The target was a 3-oxoacyl-[acyl-carrier-protein] reductase from the fungus Mycena, in a sequence that may cover just one domain of the enzyme. The site lay along the exposed side of a helix and extended over the following loop and strand to a second helix. The binder was a nanobody of 122 residues.

Target sequence: MPKGIALITGAAQGLGKAIALRLADDGFDVALNDLPAQADKLLEVVGEIKAKGRLSSSHLADVTVEEQVSAMITEVVQVYDGIDVMIANAGGGQVGQTYGHVGD

Starting nanobody: QVQLVESGGGSVQPGGSLRLSCVVSGYTSSIYVMGWFRQVPGKGLEWVSGIILSRDTAYYADSVKGRFTISQDNAKNTVYLQMNSLKPEDTAMYYCAASETVVTSERGYDYWGKGTQVTVSS

Co-folded model of the target and the binder:
């Protein structure tokens, strides 16, 4: 049983990766987003989270494009039946606020 | 395709040791992560340990840290779980599982073995 479901944007490296791995250590299943150019690195982070015993998935999207964000959120909700924590940490000069979701 | 076969289970007394093996066959070059899970009847599946094969980096559940060691032998396409200082609460069916680097799975691991029983009792 996970503590919750988290979605991290900009998760292939840097701060996003560090947050994703820490949430996995804390018992979260973690959906990971980054740009298509970062696909290989993102899959490595998925693998690290799975090796820690949590579920994980990669979701390639440009978070500056509203339609891609909407599709990604729909996809993550379908996979995990909700999102409890969303951390908008996209790379490339966009830094969003952390959003929390209490509950299932 | 990829097949996982566990072995090494059995019955031991508390404090004893067992070594589980998981032999991987088929197209193995794409496997990135392997893990051990266990299930007690009437309970859910519990993650025990995982390993990133390319980096030989191992992770453990808190309940088994210091007692269990996951390792690999690439020449034999085998992953091991050395279980020392076994306790009655370690009694479970143990499964190995694997995930590919080029396929993202929404359900975690892509391939699963049939399991091997470990029983720890006086």

Residues are numbered sequentially along each chain, with no antibody numbering scheme. Every structure and outcome here came from computational prediction, and none was confirmed by experiment.

In the starting model, the nanobody's Tyr32 and Val33 in CDR1, and Ile52 and Tyr59 in CDR2, rested on the target helix between Glu44 and Lys52. Its Arg55 formed salt bridges with target Glu44 and Glu48, while framework Trp47 covered the end of the helix. From CDR3, Ser99, Gly108 and Tyr109 were hydrogen bonded to target Lys50. Each variant was made from the best design so far, the incumbent, and compared with it.

The mutation p.Glu100Arg, in CDR3, increased predicted affinity. Neither the glutamate nor the arginine made a lasting contact with the target, so the contacts did not explain the gain. The charge reversal may have suited a helix carrying acidic residues such as Glu44 and Glu48, since electrostatic effects can act at a distance. The variant became the incumbent.

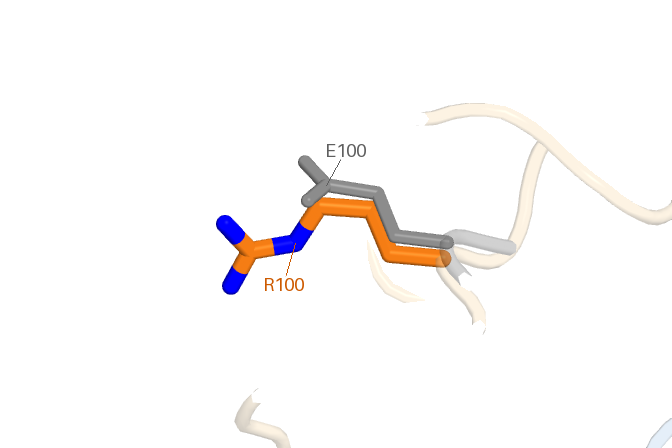
The p.Glu100Arg mutation, with the old side chain in gray and the new in orange; target residues are blue in the close-ups, though none is near enough to appear here. Here and below, any dashes link polar atoms that lie close in one sampled model; the text counts only contacts that most of the models share.

With p.Arg107Pro, also in CDR3, the design outperformed the incumbent in silico. The arginine had lain against target Leu55, Val79 and Tyr80 and paired its backbone with that of Ser56. Proline kept those contacts and gave up a hydrogen bond to the backbone of Val79, while the backbone of neighboring binder Glu106 gained one to target Lys50. A compact nonpolar ring plausibly suited this largely hydrophobic patch, and its rigidity may have steadied the loop. Pro107 was carried forward alongside Arg100.

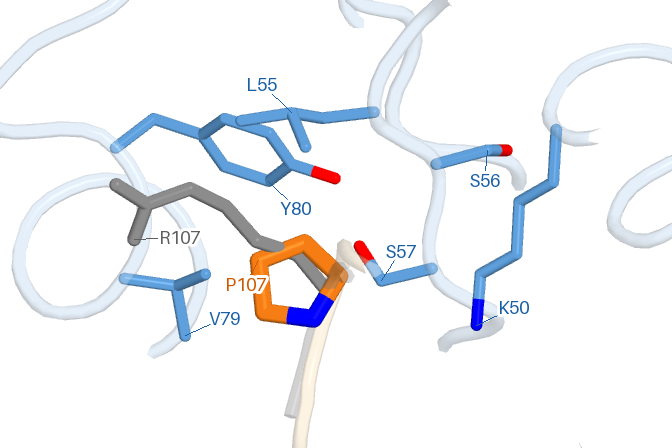
The p.Arg107Pro mutation with target Lys50, Leu55, Ser56, Val79 and Tyr80.

In CDR2, p.Tyr59Gln was inferior by the score. Glutamine touched target Ala51 and Lys52, just as tyrosine had, so the difference probably lay in the quality of the packing. An aromatic ring offers a broad surface to an alanine methyl group and the carbon chain of a lysine, which a flexible amide cannot easily match. Tyr59 stayed.

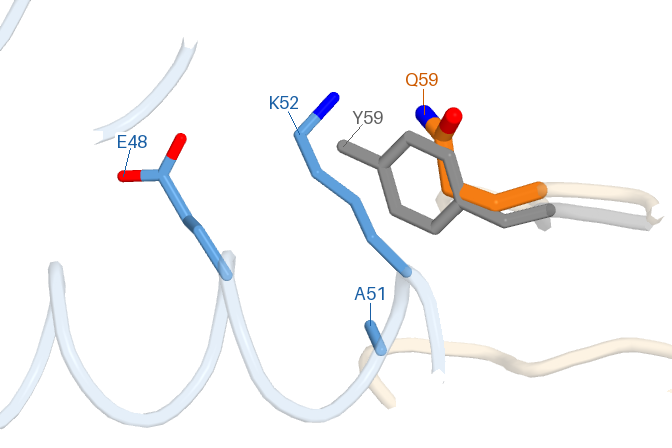
A close view of p.Tyr59Gln beside target Glu48, Ala51 and Lys52.

Predicted affinity decreased sharply with p.Gly108Ile in CDR3. The glycine had used its backbone to hydrogen bond with target Lys50, but with isoleucine there the nanobody could not be placed reliably on the target. A side chain that branches close to the backbone may have crowded the loop, although the uncertain structure could not confirm this. The mutation was dropped.

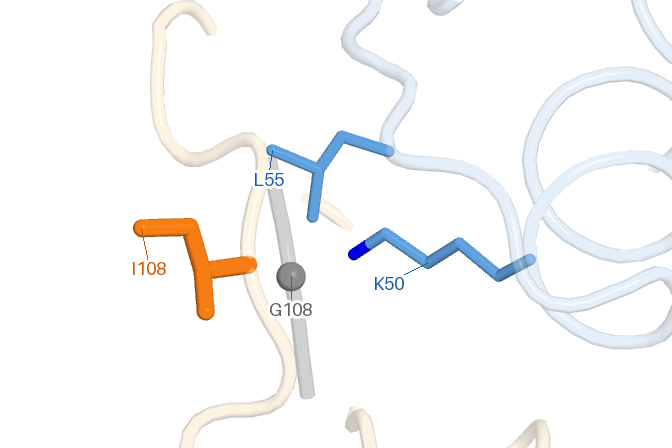
The p.Gly108Ile mutation with target Lys50 and Leu55.

The CDR3 variant p.Thr104Phe underperformed the incumbent by a wide margin in silico. Thr104 had no consistent contact with the target at this stage, yet replacing it left the binding pose uncertain. The contacts gave no explanation, though a large ring might have altered the shape of the loop. Threonine was retained.

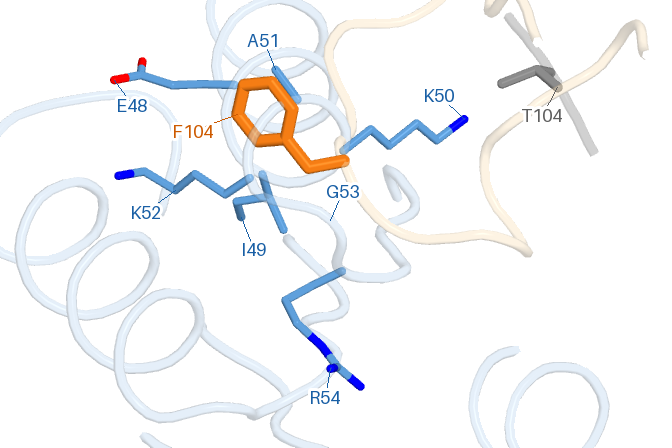
The p.Thr104Phe variant overlaid on the earlier design's pose, with the target stretch from Glu48 to Arg54.

Further along CDR3, p.Tyr109Asp proved far inferior by the score. Tyrosine had both leaned on target Lys50 and hydrogen bonded to its backbone, whereas aspartate held no stable contact. The bonds from binder Ser99 and the Glu106 backbone to the same lysine also disappeared. An acid might seem a natural partner for lysine, but the ring apparently supported a wider arrangement that a short carboxylate could not. The incumbent stood.

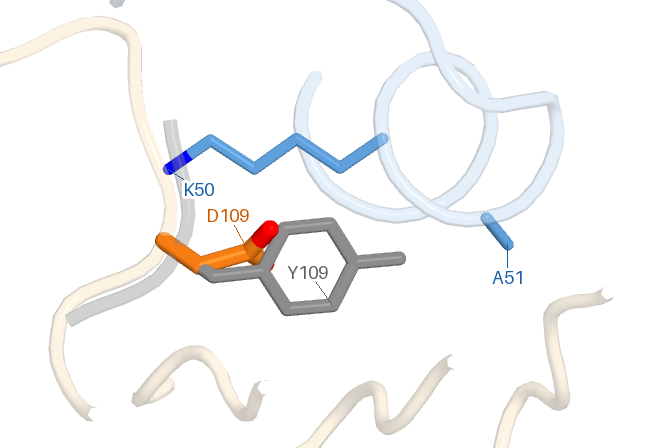
The p.Tyr109Asp mutation near target Lys50 and Ala51.

Back at position 108, p.Gly108Asp brought a large decrease in predicted affinity. No dependable complex emerged, so the fate of the backbone hydrogen bond to target Lys50 could not be read. Aspartate holds its charge close to the main chain, where it may have disturbed the loop more than any attraction to the lysine could repay. Glycine remained.

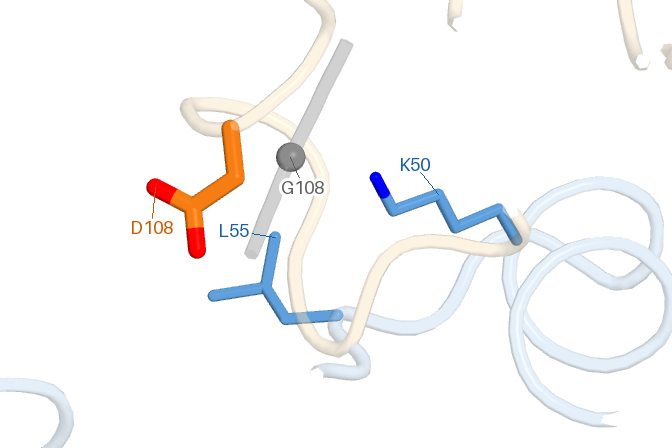
The p.Gly108Asp variant superimposed on the earlier design's pose, with target Lys50 and Leu55.

The mutation p.Val102Ile, in CDR3, left the design about level with the incumbent by the score. Valine had only grazed target Leu43, and isoleucine, though larger by one carbon, made no persistent contact. Neither side chain appeared to contribute much at this edge of the interface, and the mutation was not kept.

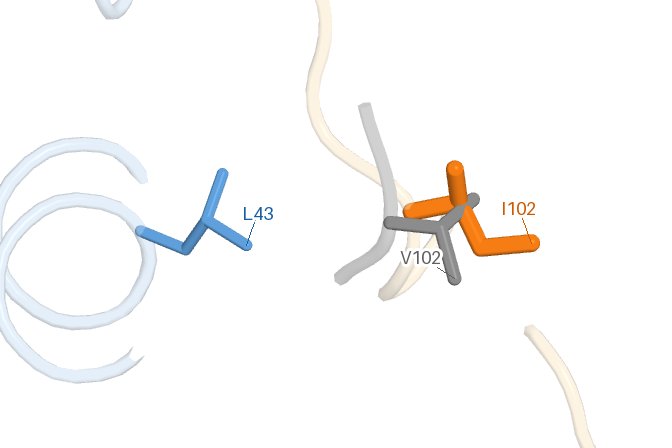
A close view of p.Val102Ile and target Leu43.

In the binder's CDR2, p.Gly50Ser underperformed in silico. Glycine had just brushed target Ala51, while serine sat firmly against it, and binder Val103 picked up a contact with target Leu43. The added contacts therefore did not make a better design. One possible reason was that serine pushed a polar hydroxyl into a tight space beside a methyl group, which offered it no hydrogen bond. The binder kept Gly50.

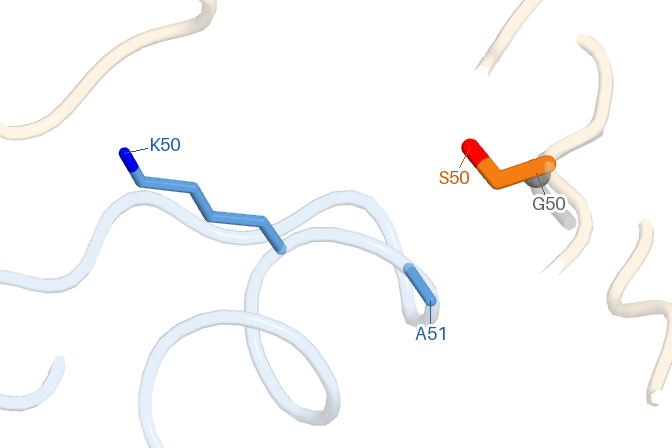
The binder mutation p.Gly50Ser with target Lys50 and Ala51.

With p.Gly108Glu, predicted affinity was essentially unchanged. The residue's backbone still bonded to target Lys50, but contacts shifted elsewhere in CDR3. Binder Val103 settled against target Leu43, and binder Ser105 touched and hydrogen bonded to target Glu75. In exchange, the backbone bonds from binder Glu106 to target Lys50 and from binder Pro107 to target Ser56 were lost.

These gains and losses may have canceled out. Position 108 evidently did not demand glycine, and glutamate perhaps fitted where isoleucine and aspartate had not because its branch point and charge lie farther from the backbone. With no advantage, it was not carried forward.

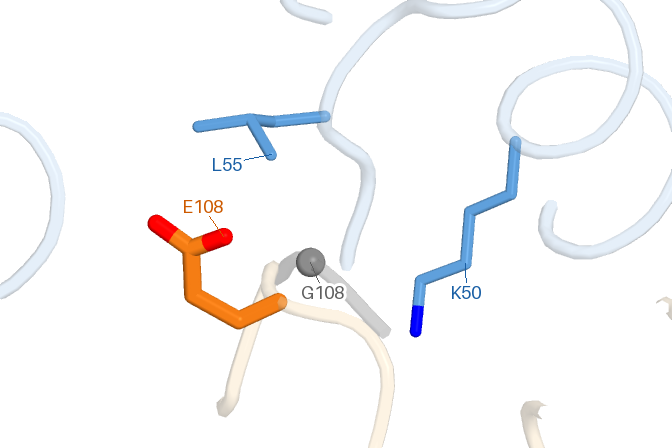
The p.Gly108Glu mutation alongside target Lys50 and Leu55.

One residue earlier, p.Pro107Thr was markedly inferior by the score. Threonine preserved the backbone pairing with target Ser56 and lay against Leu55, Ser56 and Tyr80, but it no longer reached Val79. That was a small change in contacts for so large a setback, which suggested that proline's constraint on the backbone mattered along with its nonpolar surface. Proline stayed in place.

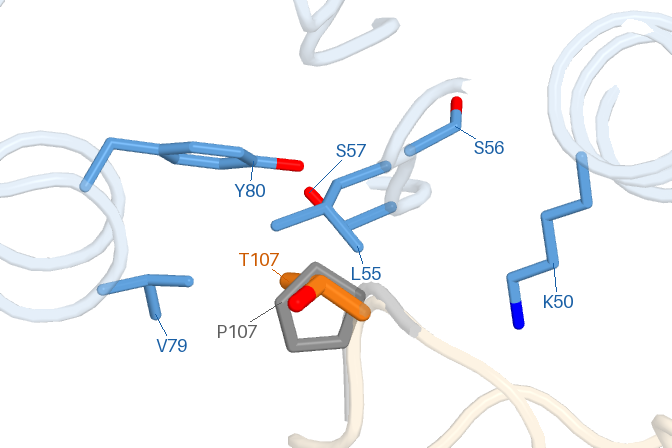
The p.Pro107Thr mutation with target Leu55, Ser56, Val79 and Tyr80.

The CDR2 mutation p.Arg55Phe decreased predicted affinity substantially. In the incumbent, the arginine formed a salt bridge with target Glu48, and with phenylalanine the complex had no trustworthy pose. An uncharged ring cannot pair with a carboxylate in that way, so the loss of a charged anchor was a likely cause. The variant was set aside.

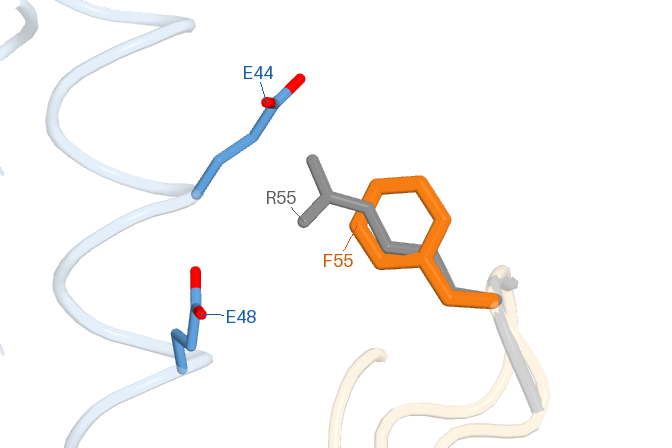
The p.Arg55Phe variant laid over the earlier design's pose, with target Glu44 and Glu48.

Also in CDR2, p.Tyr59Lys underperformed heavily in silico. Where tyrosine had rested on target Ala51 and Lys52, lysine left the nanobody's placement in doubt. Like glutamine, it removed the aromatic surface, but it also brought a positive charge near target Lys52. Repulsion could explain why this loss was the larger of the two. Tyrosine was again retained.

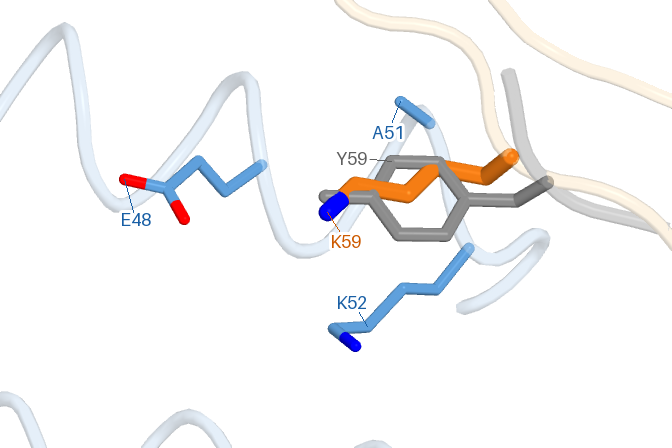
The p.Tyr59Lys mutation with target Glu48, Ala51 and Lys52.

By the score, p.Pro107Ser in CDR3 was greatly inferior to the incumbent. Proline's fit against target Leu55, Val79 and Tyr80 gave way to a complex too uncertain to interpret. Serine is polar and flexible and lacks even threonine's methyl group, so the result was consistent with a need for nonpolar surface and a well-held backbone here. The incumbent was unchanged.

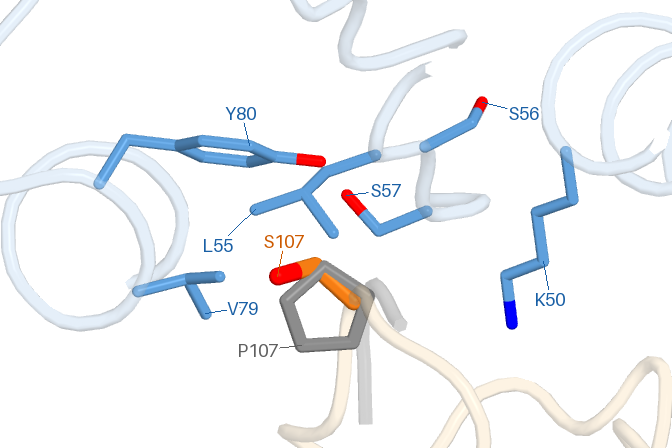
A close view of p.Pro107Ser with target Leu55, Ser56, Val79 and Tyr80.

Near the start of CDR3, p.Ser99Tyr produced a large increase in predicted affinity. Serine had offered a hydrogen bond to target Lys50. Tyrosine instead lay across Val46, Gly47 and Lys50 and hydrogen bonded to the backbone of Leu43. A glycine leaves a shallow hollow on the surface of a helix, and the ring probably filled the one at Gly47 while its hydroxyl reached a turn farther along. Tyr99 joined Arg100 and Pro107 in the new incumbent.

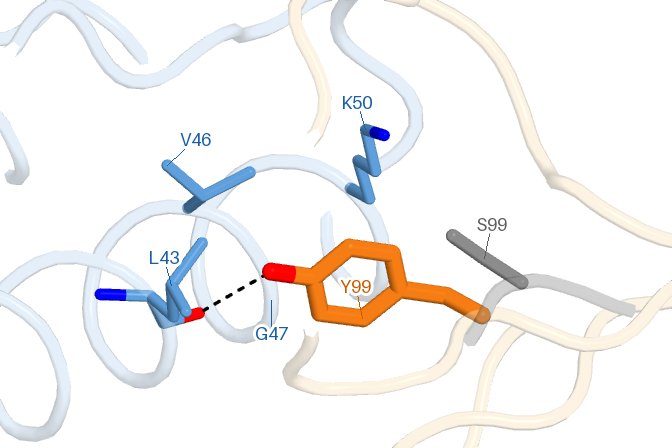
The p.Ser99Tyr mutation with target Leu43, Val46, Gly47 and Lys50.

In CDR1, p.Tyr32Pro underperformed that incumbent in silico. Tyrosine had covered target Glu44 and Gly47, and proline maintained no contact with the target. Its ring was presumably too short to span the gap, and it may also have bent the loop. The mutation was discarded.

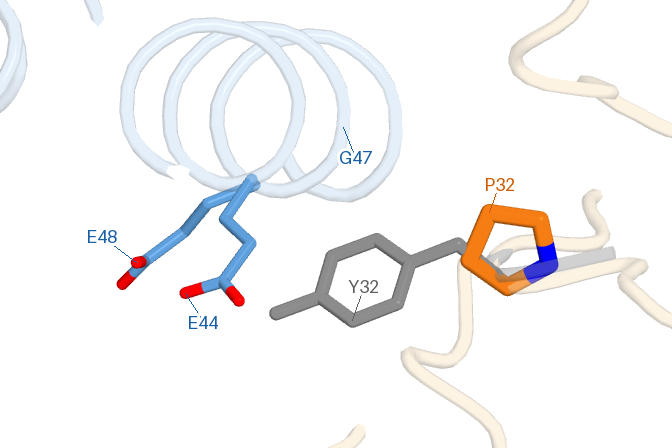
The p.Tyr32Pro mutation with target Glu44, Gly47 and Glu48.

The best design overall was p.Ser99Tyr + p.Glu100Arg + p.Arg107Pro, with all its mutations in CDR3. It was far superior to the starting nanobody by the score, and its interface was predicted with confidence.

Final sequence: QVQLVESGGGSVQPGGSLRLSCVVSGYTSSIYVMGWFRQVPGKGLEWVSGIILSRDTAYYADSVKGRFTISQDNAKNTVYLQMNSLKPEDTAMYYCAAYRTVVTSEPGYDYWGKGTQVTVSS

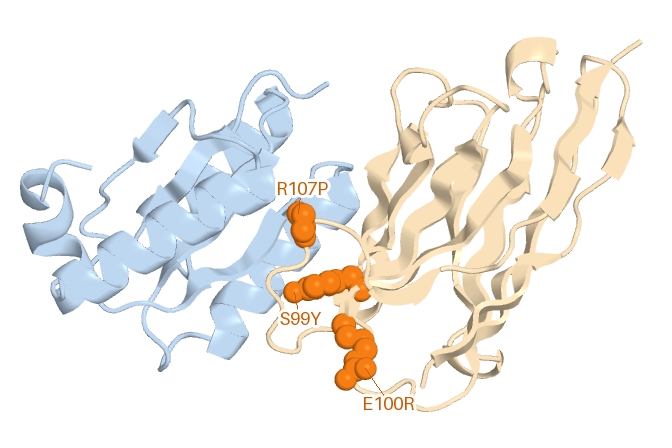
The whole final complex, with the target in pale blue, the binder in pale orange and the side chains that differ from the start as orange spheres.

Against this target, the predictions favored a binder that covered the helix from Leu43 to Lys52 with broad aromatic side chains. Tyrosines at binder positions 32, 59, 99 and 109 did that job, accompanied by Val33, Trp47 and Ile52, which were never varied. Target Lys50 was the hub, contacted by the rings at 99 and 109 and by the binder's backbone at 106 and 108. Beside the helix, the target patch of Leu55, Val79 and Tyr80 was best served by a rigid, nonpolar proline at 107, with its backbone paired to target Ser56. Arginine was favored at binder position 55, opposite target Glu48, and at 100, where it had no direct partner.

The predictions argued against trading the interface tyrosines for smaller or charged residues, placing a small polar residue at 107, or putting phenylalanine at 55 or 104. They preferred glycine to serine at binder position 50, and at 108 they accepted glycine or glutamate but not isoleucine or aspartate. Extra contacts alone were not enough: the favored design added close packing on the helix while keeping CDR3's backbone hydrogen bonds intact.